Client: My target is a DUF736 family protein from Rhizobium, possibly just one domain: MKIGRFERTEQGFKGRIITLECQSEKVEIRSKKEEGAYDVLINGADVGYAKVSGVDRDVIVVQIDDPSFDAPIEAQLRPDGIWFALERKRS
My starting design is a 90-residue minibinder: SDPKKVDKAIDKILDKYPDDDNEMFILDNILEFFKELRKLVKEGGDPVKALKKLLKKFKKKMKEKFPDTPDEVDEMVKGMEKYPIKKIKQ

Backbone model:
Amino acid sequence: MKIGRFERTEQGFKGRIITLECQSEKVEIRSKKEEGAYDVLINGADVGYAKVSGVDRDVIVVQIDDPSFDAPIEAQLRPDGIWFALERKRS
Amino acid sequence: SDPKKVDKAIDKILDKYPDDDNEMFILDNILEFFKELRKLVKEGGDPVKALKKLLKKFKKKMKEKFPDTPDEVDEMVKGMEKYPIKKIKQ
Repeated sequence: MKIGRFERTEQGFKGRIITLECQSEKVEIRSKKEEGAYDVLINGADVGYAKVSGVDRDVIVVQIDDPSFDAPIEAQLRPDGIWFALERKRS
Repeated sequence: SDPKKVDKAIDKILDKYPDDDNEMFILDNILEFFKELRKLVKEGGDPVKALKKLLKKFKKKMKEKFPDTPDEVDEMVKGMEKYPIKKIKQ
């Protein structure tokens, strides 16, 4: 299930996430100084992290958590045409 | 979990309506639903009454757009109802 859509920026990625847990059009996946590492910001608040997959360099593994969630959102960011799709990890 | 059940229902709808525009339509309407729900609750409305009112409107709109997947729309709406009520009780 695609739960988000992102475009690449100079600082990483920007886009949206729409799930039952979280709905925002102001989501950033922002590069850190450490190579292949990212912060995740929703409406400007630091709520998670991401890292380039150790298996597939085109995949970024994303985790987002908040006290209001039953469990962390675990997802993968992948190229999808001219966009990048955030896909919720299947159970 | 209700979020994963909603995701599964959406995937079933998109199996019959695979255009990217249809996925965007569903997600945009979920976003609008939650925006409206938060607005009605902020204005002093009863959360359960507001939820049920907005879900009736959402379900009608989804069934009009996706007439060949009525059961999957019902499945999606069920999860969209259960999850916010669960969060209110927490």
Where does it sit?

Consultant: Its first, second and fourth helices cover the target's strand residues M1, I18 and Q23 and loop residue L20, with charges such as R16, E25, D70 and R88 nearby. Every structure and binding effect here is a computed estimate, not a measurement.

Client: Before I order D11E+D19G for the first trial, does it hurt binding?

Consultant: No, it is predicted to help, and both mutations carry forward. In the first helix, E11 keeps D11's packing on target M1 and adds a hydrogen bond to its backbone. Loop position 19 has no steady target contact either way, but the credit can't be divided.

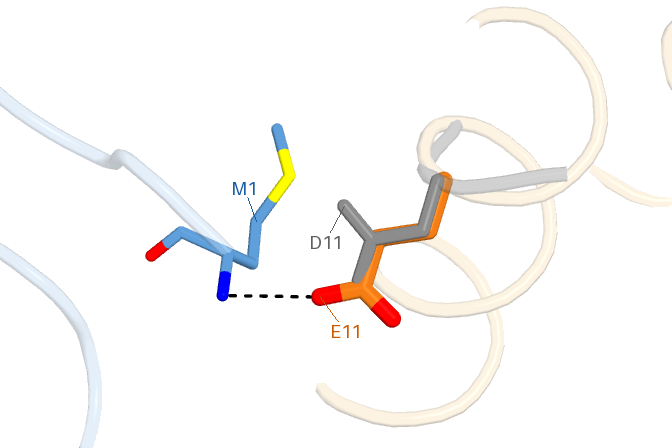
D11E beside target M1, with the old side chain gray, the new one orange and target residues blue. The close-ups each come from a single predicted structure, whose polar contacts are dashed; the description keeps to bonds found in a majority of the models.

Client: If we swap Y83K+K87R into the best design so far, does it hold on differently?

Consultant: Yes, its predicted hold is far weaker. In the fourth helix, Y83 lies against target L20 and E21, while K87 bonds to target D70 and the S68 backbone. The variant has no reliable pose, so I can't describe new contacts.

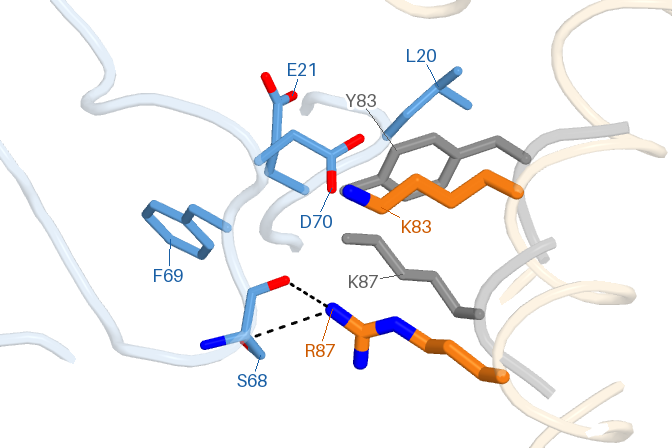
Y83K+K87R near target L20, E21, S68 and D70.

Client: What does P3V do to binding?

Consultant: Predicted binding strengthens, so V3 stays. Like proline, it touches target L20 and E21, but its branched side chain may fit better. Further along the helix, E11 and D15 gain contacts with target R90.

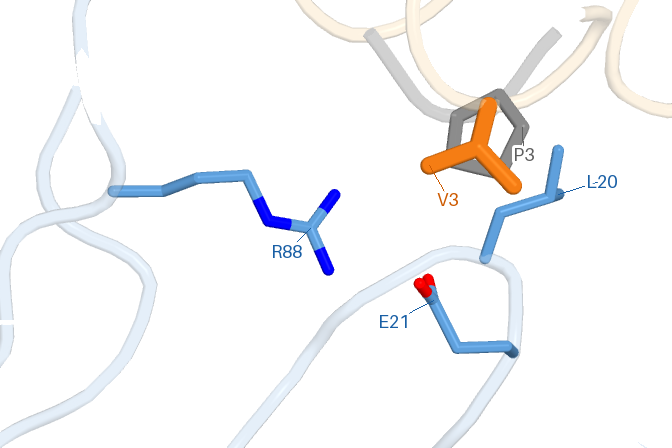
P3V with target L20, E21 and R88.

Client: Does L37Y+L40E+M62F make the association less stable?

Consultant: No, it is modelled as more stable, and all three stay. These second- and third-helix positions have no steady target contact before or after, so any effect is presumably indirect. Binder E23 gains a salt bridge to target K2 and binder M24 packs on target R5, while the contacts with target R90 disappear.

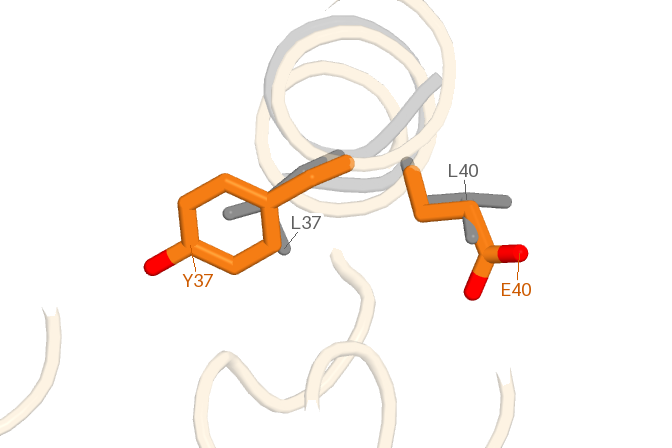
L37Y+L40E, with no target residue close enough to draw.

Client: Would V6A hurt binding?

Consultant: Yes, predicted binding suffers badly. V6 rests on target L20, which alanine only grazes. The pose shifts and binder V3 loses that leucine too, suggesting that valine's bulk anchors this end of the helix.

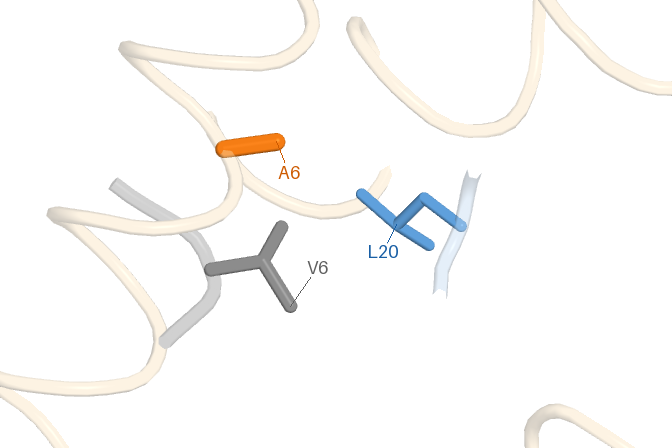
V6A beside target L20.

Client: Does V3A change the binder's hold?

Consultant: Yes, the modelled hold is much weaker. Alanine still meets target L20 but loses target E21, probably because a lone methyl group can't span both.

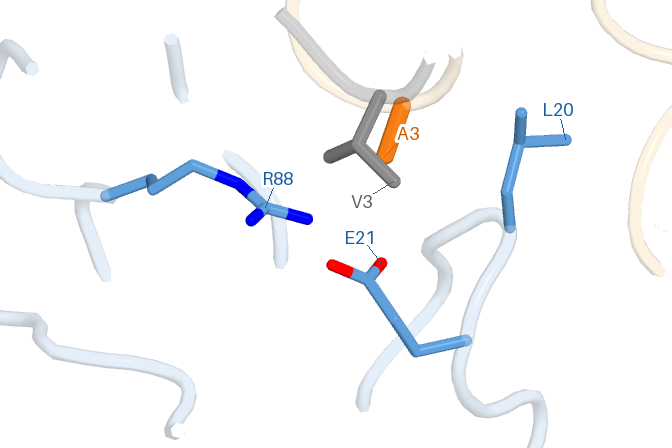
V3A with target L20, E21 and R88.

Client: What follows from D28E+R38T+K86R?

Consultant: Much weaker predicted binding. E28 loses D28's salt bridge to target R16, and T38 loses R38's hydrogen bond to target Q23. R86 trades target D70 for E21 and S68, while binder K87 loses its bonds. No single mutation can be blamed.

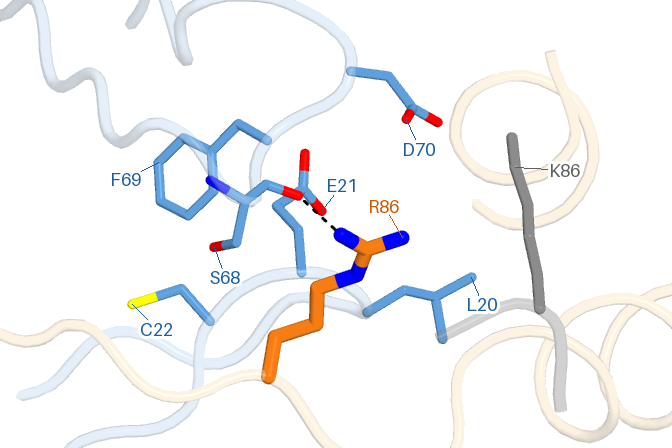
K86R near target E21, S68 and D70, with the old binder laid onto the new pose.

Client: Does V3T+F34Y+K35E destabilize the complex?

Consultant: Yes, markedly, in the prediction. T3 keeps target E21 but loses L20, while Y34 retains phenylalanine's partners, target L20 and Q23. E35 replaces a salt bridge to target E25 with like charges side by side. Repulsion and lost packing could both contribute.

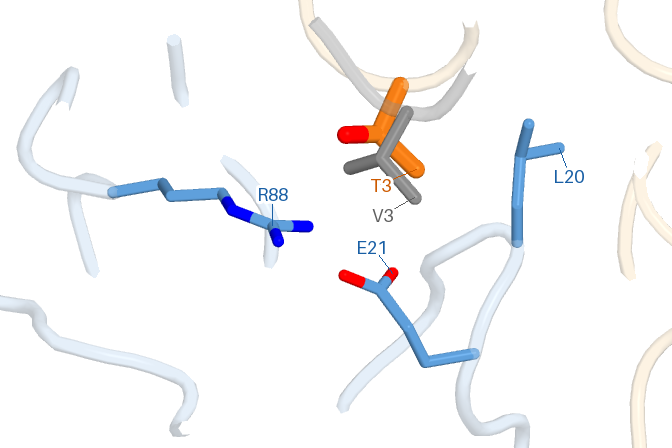
V3T with target L20, E21 and R88.

Client: Before I order R38L, does it hurt?

Consultant: Yes, predicted binding falls sharply. Leucine can't make arginine's hydrogen bond to target Q23, and the pose shifts. Position 38 seems to need a long polar side chain.

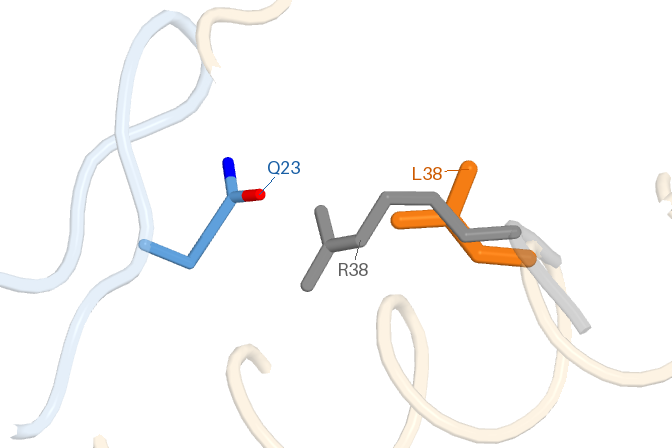
R38L beside target Q23.

Client: Does L31W hold on any differently?

Consultant: Yes, it is expected to hold far less well. Tryptophan keeps leucine's contacts with target I18, Q23 and E25 and adds S24, but packing on target M1 and R5 and the K2 salt bridge are lost elsewhere. The large ring may prop the binder away.

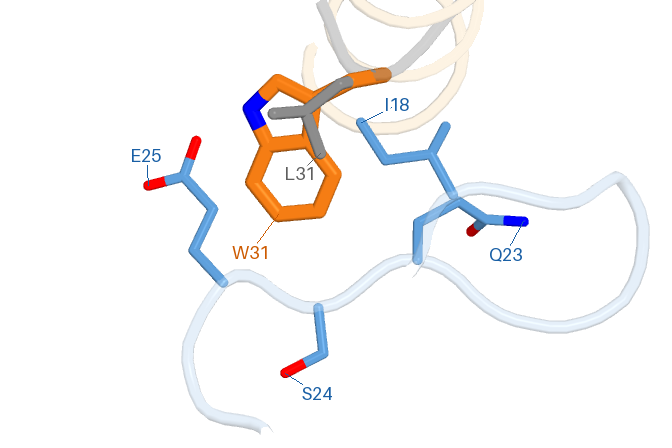
L31W with target I18, Q23, S24 and E25.

Client: What is the consequence of I10L+E11D+Y83R?

Consultant: Computed binding becomes far weaker. L10 still touches target M1, but D11 leaves it for target R88, R90 and S91. R83 keeps tyrosine's partners and bonds to the target L20 backbone. Elsewhere, binder V3 loses target L20 and binder D7 loses target M1, so the new polar contacts may not repay the lost packing.

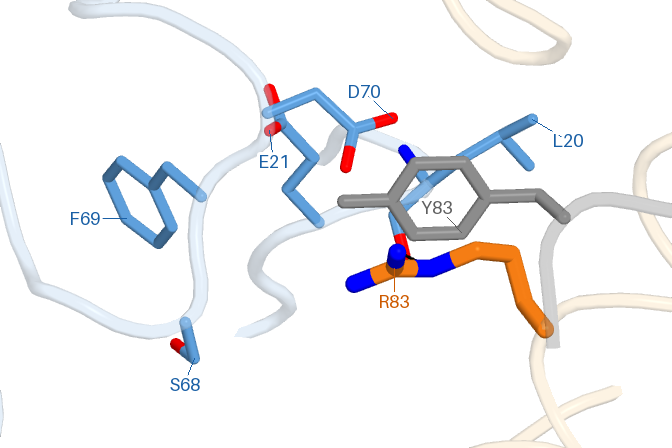
Y83R near target L20, E21 and D70.

Client: Is the association less stable with L14N?

Consultant: No, it is predicted to be more stable, so N14 joins the best design so far. L14 has no steady target contact, and asparagine only brushes target M1. The benefit may come from its neighbors: E11 regains target R90 and the S91 backbone, and D15 again pairs with R90.

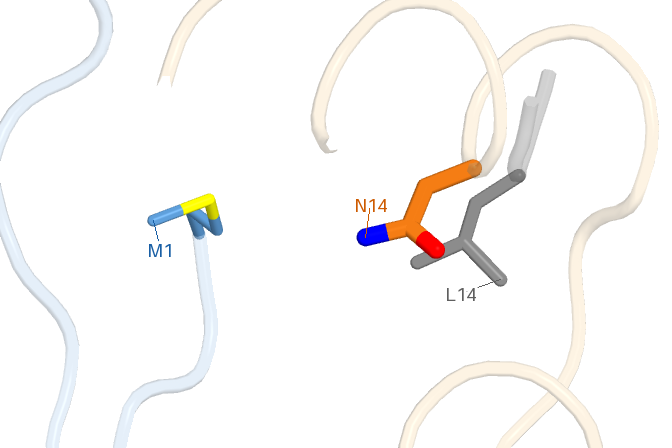
L14N beside target M1.

Client: Would F34S+Y83M hurt?

Consultant: Yes, predicted binding suffers greatly. S34 hydrogen-bonds to target Q23 but gives up L20, while M83 keeps target L20 and loses E21. Removing both rings probably leaves that loop poorly covered.

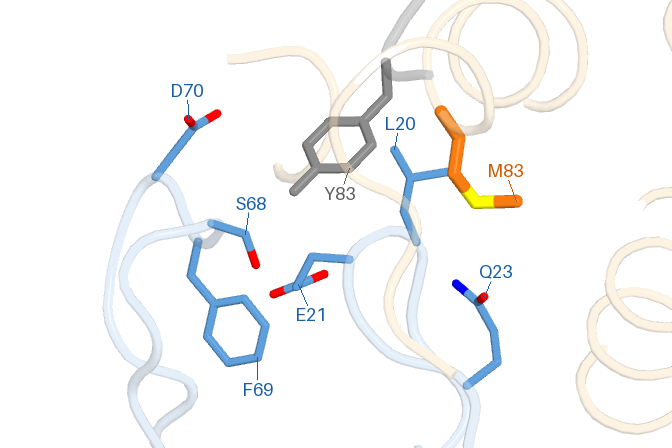
Y83M near target L20, E21 and Q23.

Client: If we swap in L27Y, does the hold change?

Consultant: Yes, it loosens greatly in the model. L27 sits on target I3 and I18. Tyrosine keeps I18 but leaves I3 for target M1 and K2, and binder D20 loses its salt bridge to K2. A compact hydrophobic side chain apparently fits better.

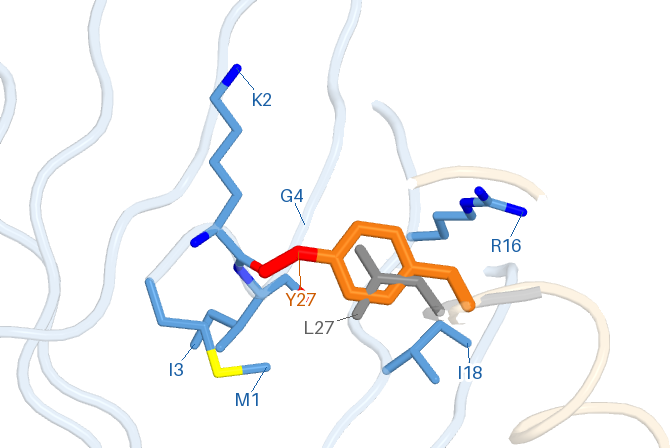
L27Y with target M1, K2, I3 and I18.

Client: What does V3Q+D28P+K87Q do?

Consultant: It greatly weakens predicted binding, and the pose shifts. Q3 keeps target L20 and hydrogen-bonds to E21, but P28 and Q87 lose the salt bridges to target R16 and D70. Proline may also distort the second helix.

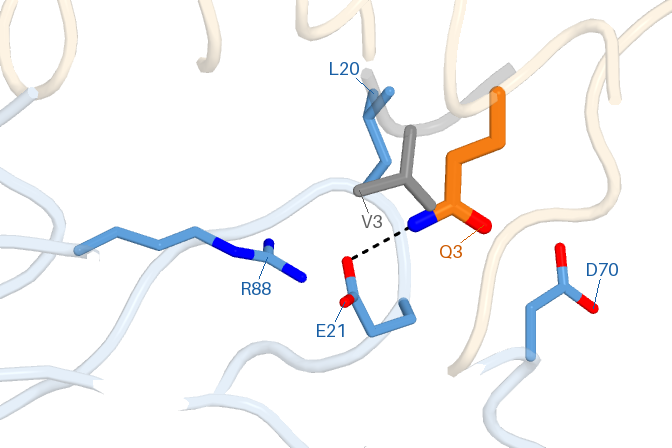
V3Q with target L20, E21, D70 and R88.

Client: Does K8P make the complex less stable?

Consultant: Yes, far less, by prediction. Proline packs on target S91, which lysine only skims, but binder V3 loses target L20 and binder L31 loses target Q23. Proline lacks a backbone hydrogen-bond donor and probably disturbs the first helix.

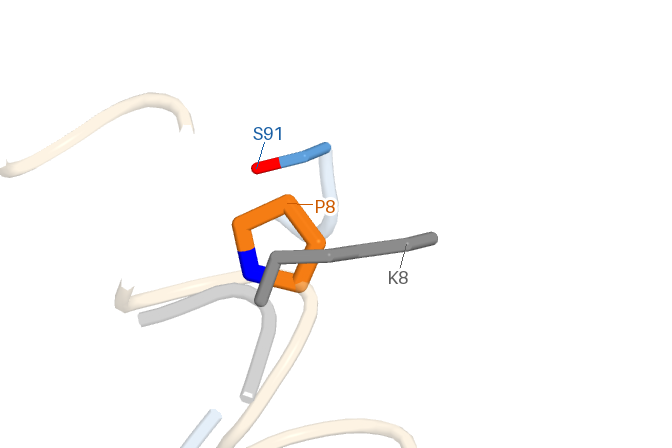
K8P beside target S91.

Client: Before I order D20N, does it hurt?

Consultant: No, it is predicted to be essentially neutral, and D20 stays. Asparagine gives up salt bridges to target K2 and R5, but hydrogen-bonds to K2 and removes a like charge near target D80. Those effects may cancel.

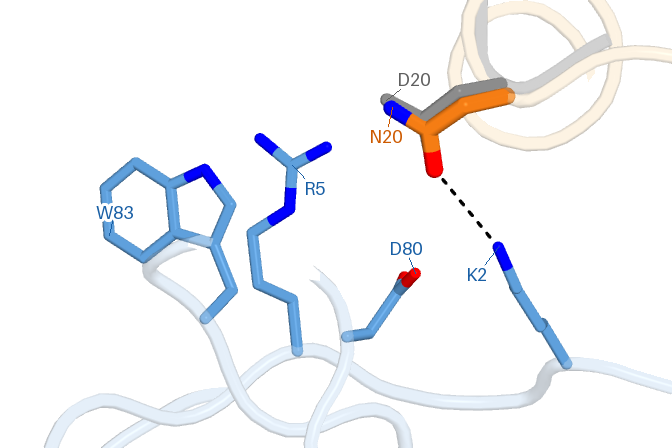
D20N with target K2, R5 and D80.

Client: With N14 now present, does V6A alter the hold?

Consultant: Yes, the predicted hold is again far weaker. Alanine scarcely reaches target L20, and binder V3 and F34 lose it too. Binder I30 gains that contact, apparently without compensating.

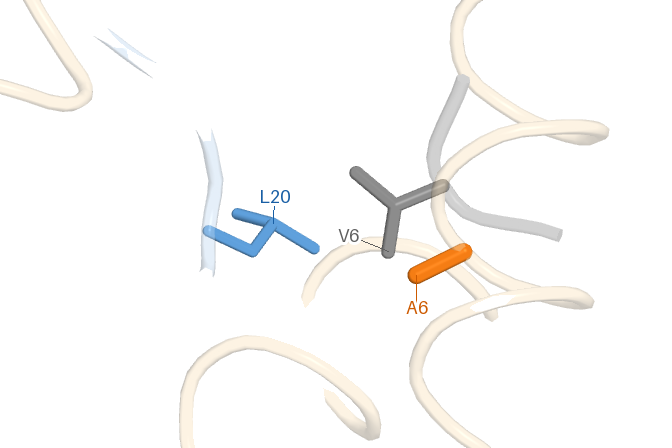
V6A next to target L20.

Client: What happens to binding with E11D+N14L?

Consultant: It becomes much weaker in the prediction. Both mutations restore starting residues. D11 loses target R90 and S91 and hardly meets M1, L14 has no steady target contact, and binder D15 loses its salt bridge to R90. This agrees with the earlier gain from N14, though D11's share isn't isolated.

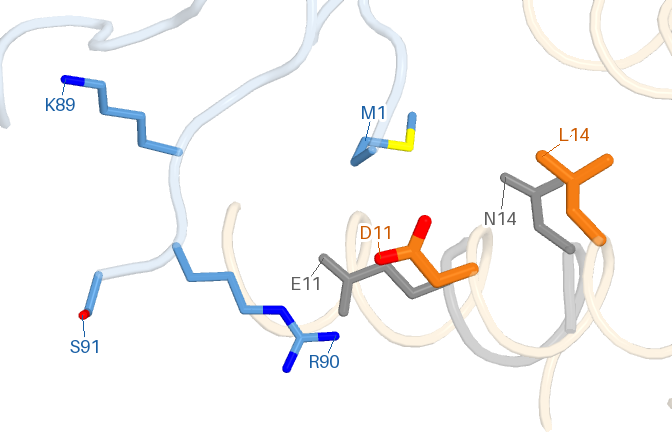
E11D+N14L with target M1, R90 and S91.

Client: Which design is best overall?

Consultant: The one carrying P3V+D11E+L14N+D19G+L37Y+L40E+M62F, with a confidently modelled interface and far better predicted binding than the start: SDVKKVDKAIEKINDKYPGDDNEMFILDNILEFFKEYRKEVKEGGDPVKALKKLLKKFKKKFKEKFPDTPDEVDEMVKGMEKYPIKKIKQ

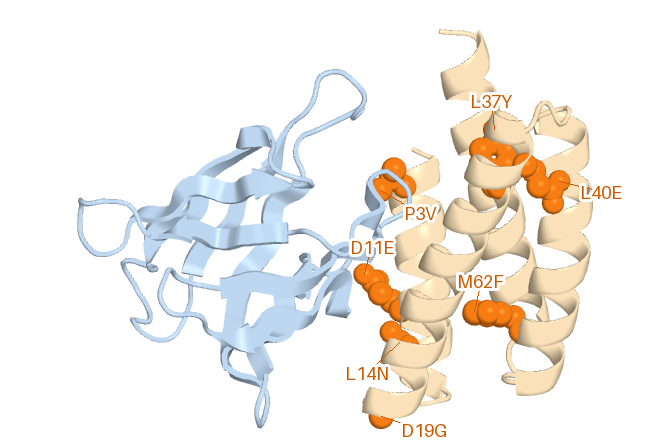
The final complex, with the target pale blue, the binder pale orange and side chains that differ from the start as orange spheres.

Client: So what does this target want from a binder?

Consultant: The predictions favor snug hydrophobic packing surrounded by matching polar groups. Around target L20, they favor valines at binder positions 3 and 6 and probably aromatic rings at 34 and 83. Over target I18, leucines at 27 and 31 fare better than the larger rings tried. Near the target's ends, they favor binder E11 with N14 beside it, and at target Q23, binder R38.

The best design also pairs binder D7, D15, D28, K35 and K87 with target R88, R90, R16, E25 and D70, respectively, though none of those binder residues is tested alone. Position 20 accepts aspartate or asparagine. The predictions argue against shrinking the valines, putting proline in the middle of a helix and, less certainly, placing an acid opposite target E25. Extra contacts at one position tend not to pay when the established packing is lost elsewhere.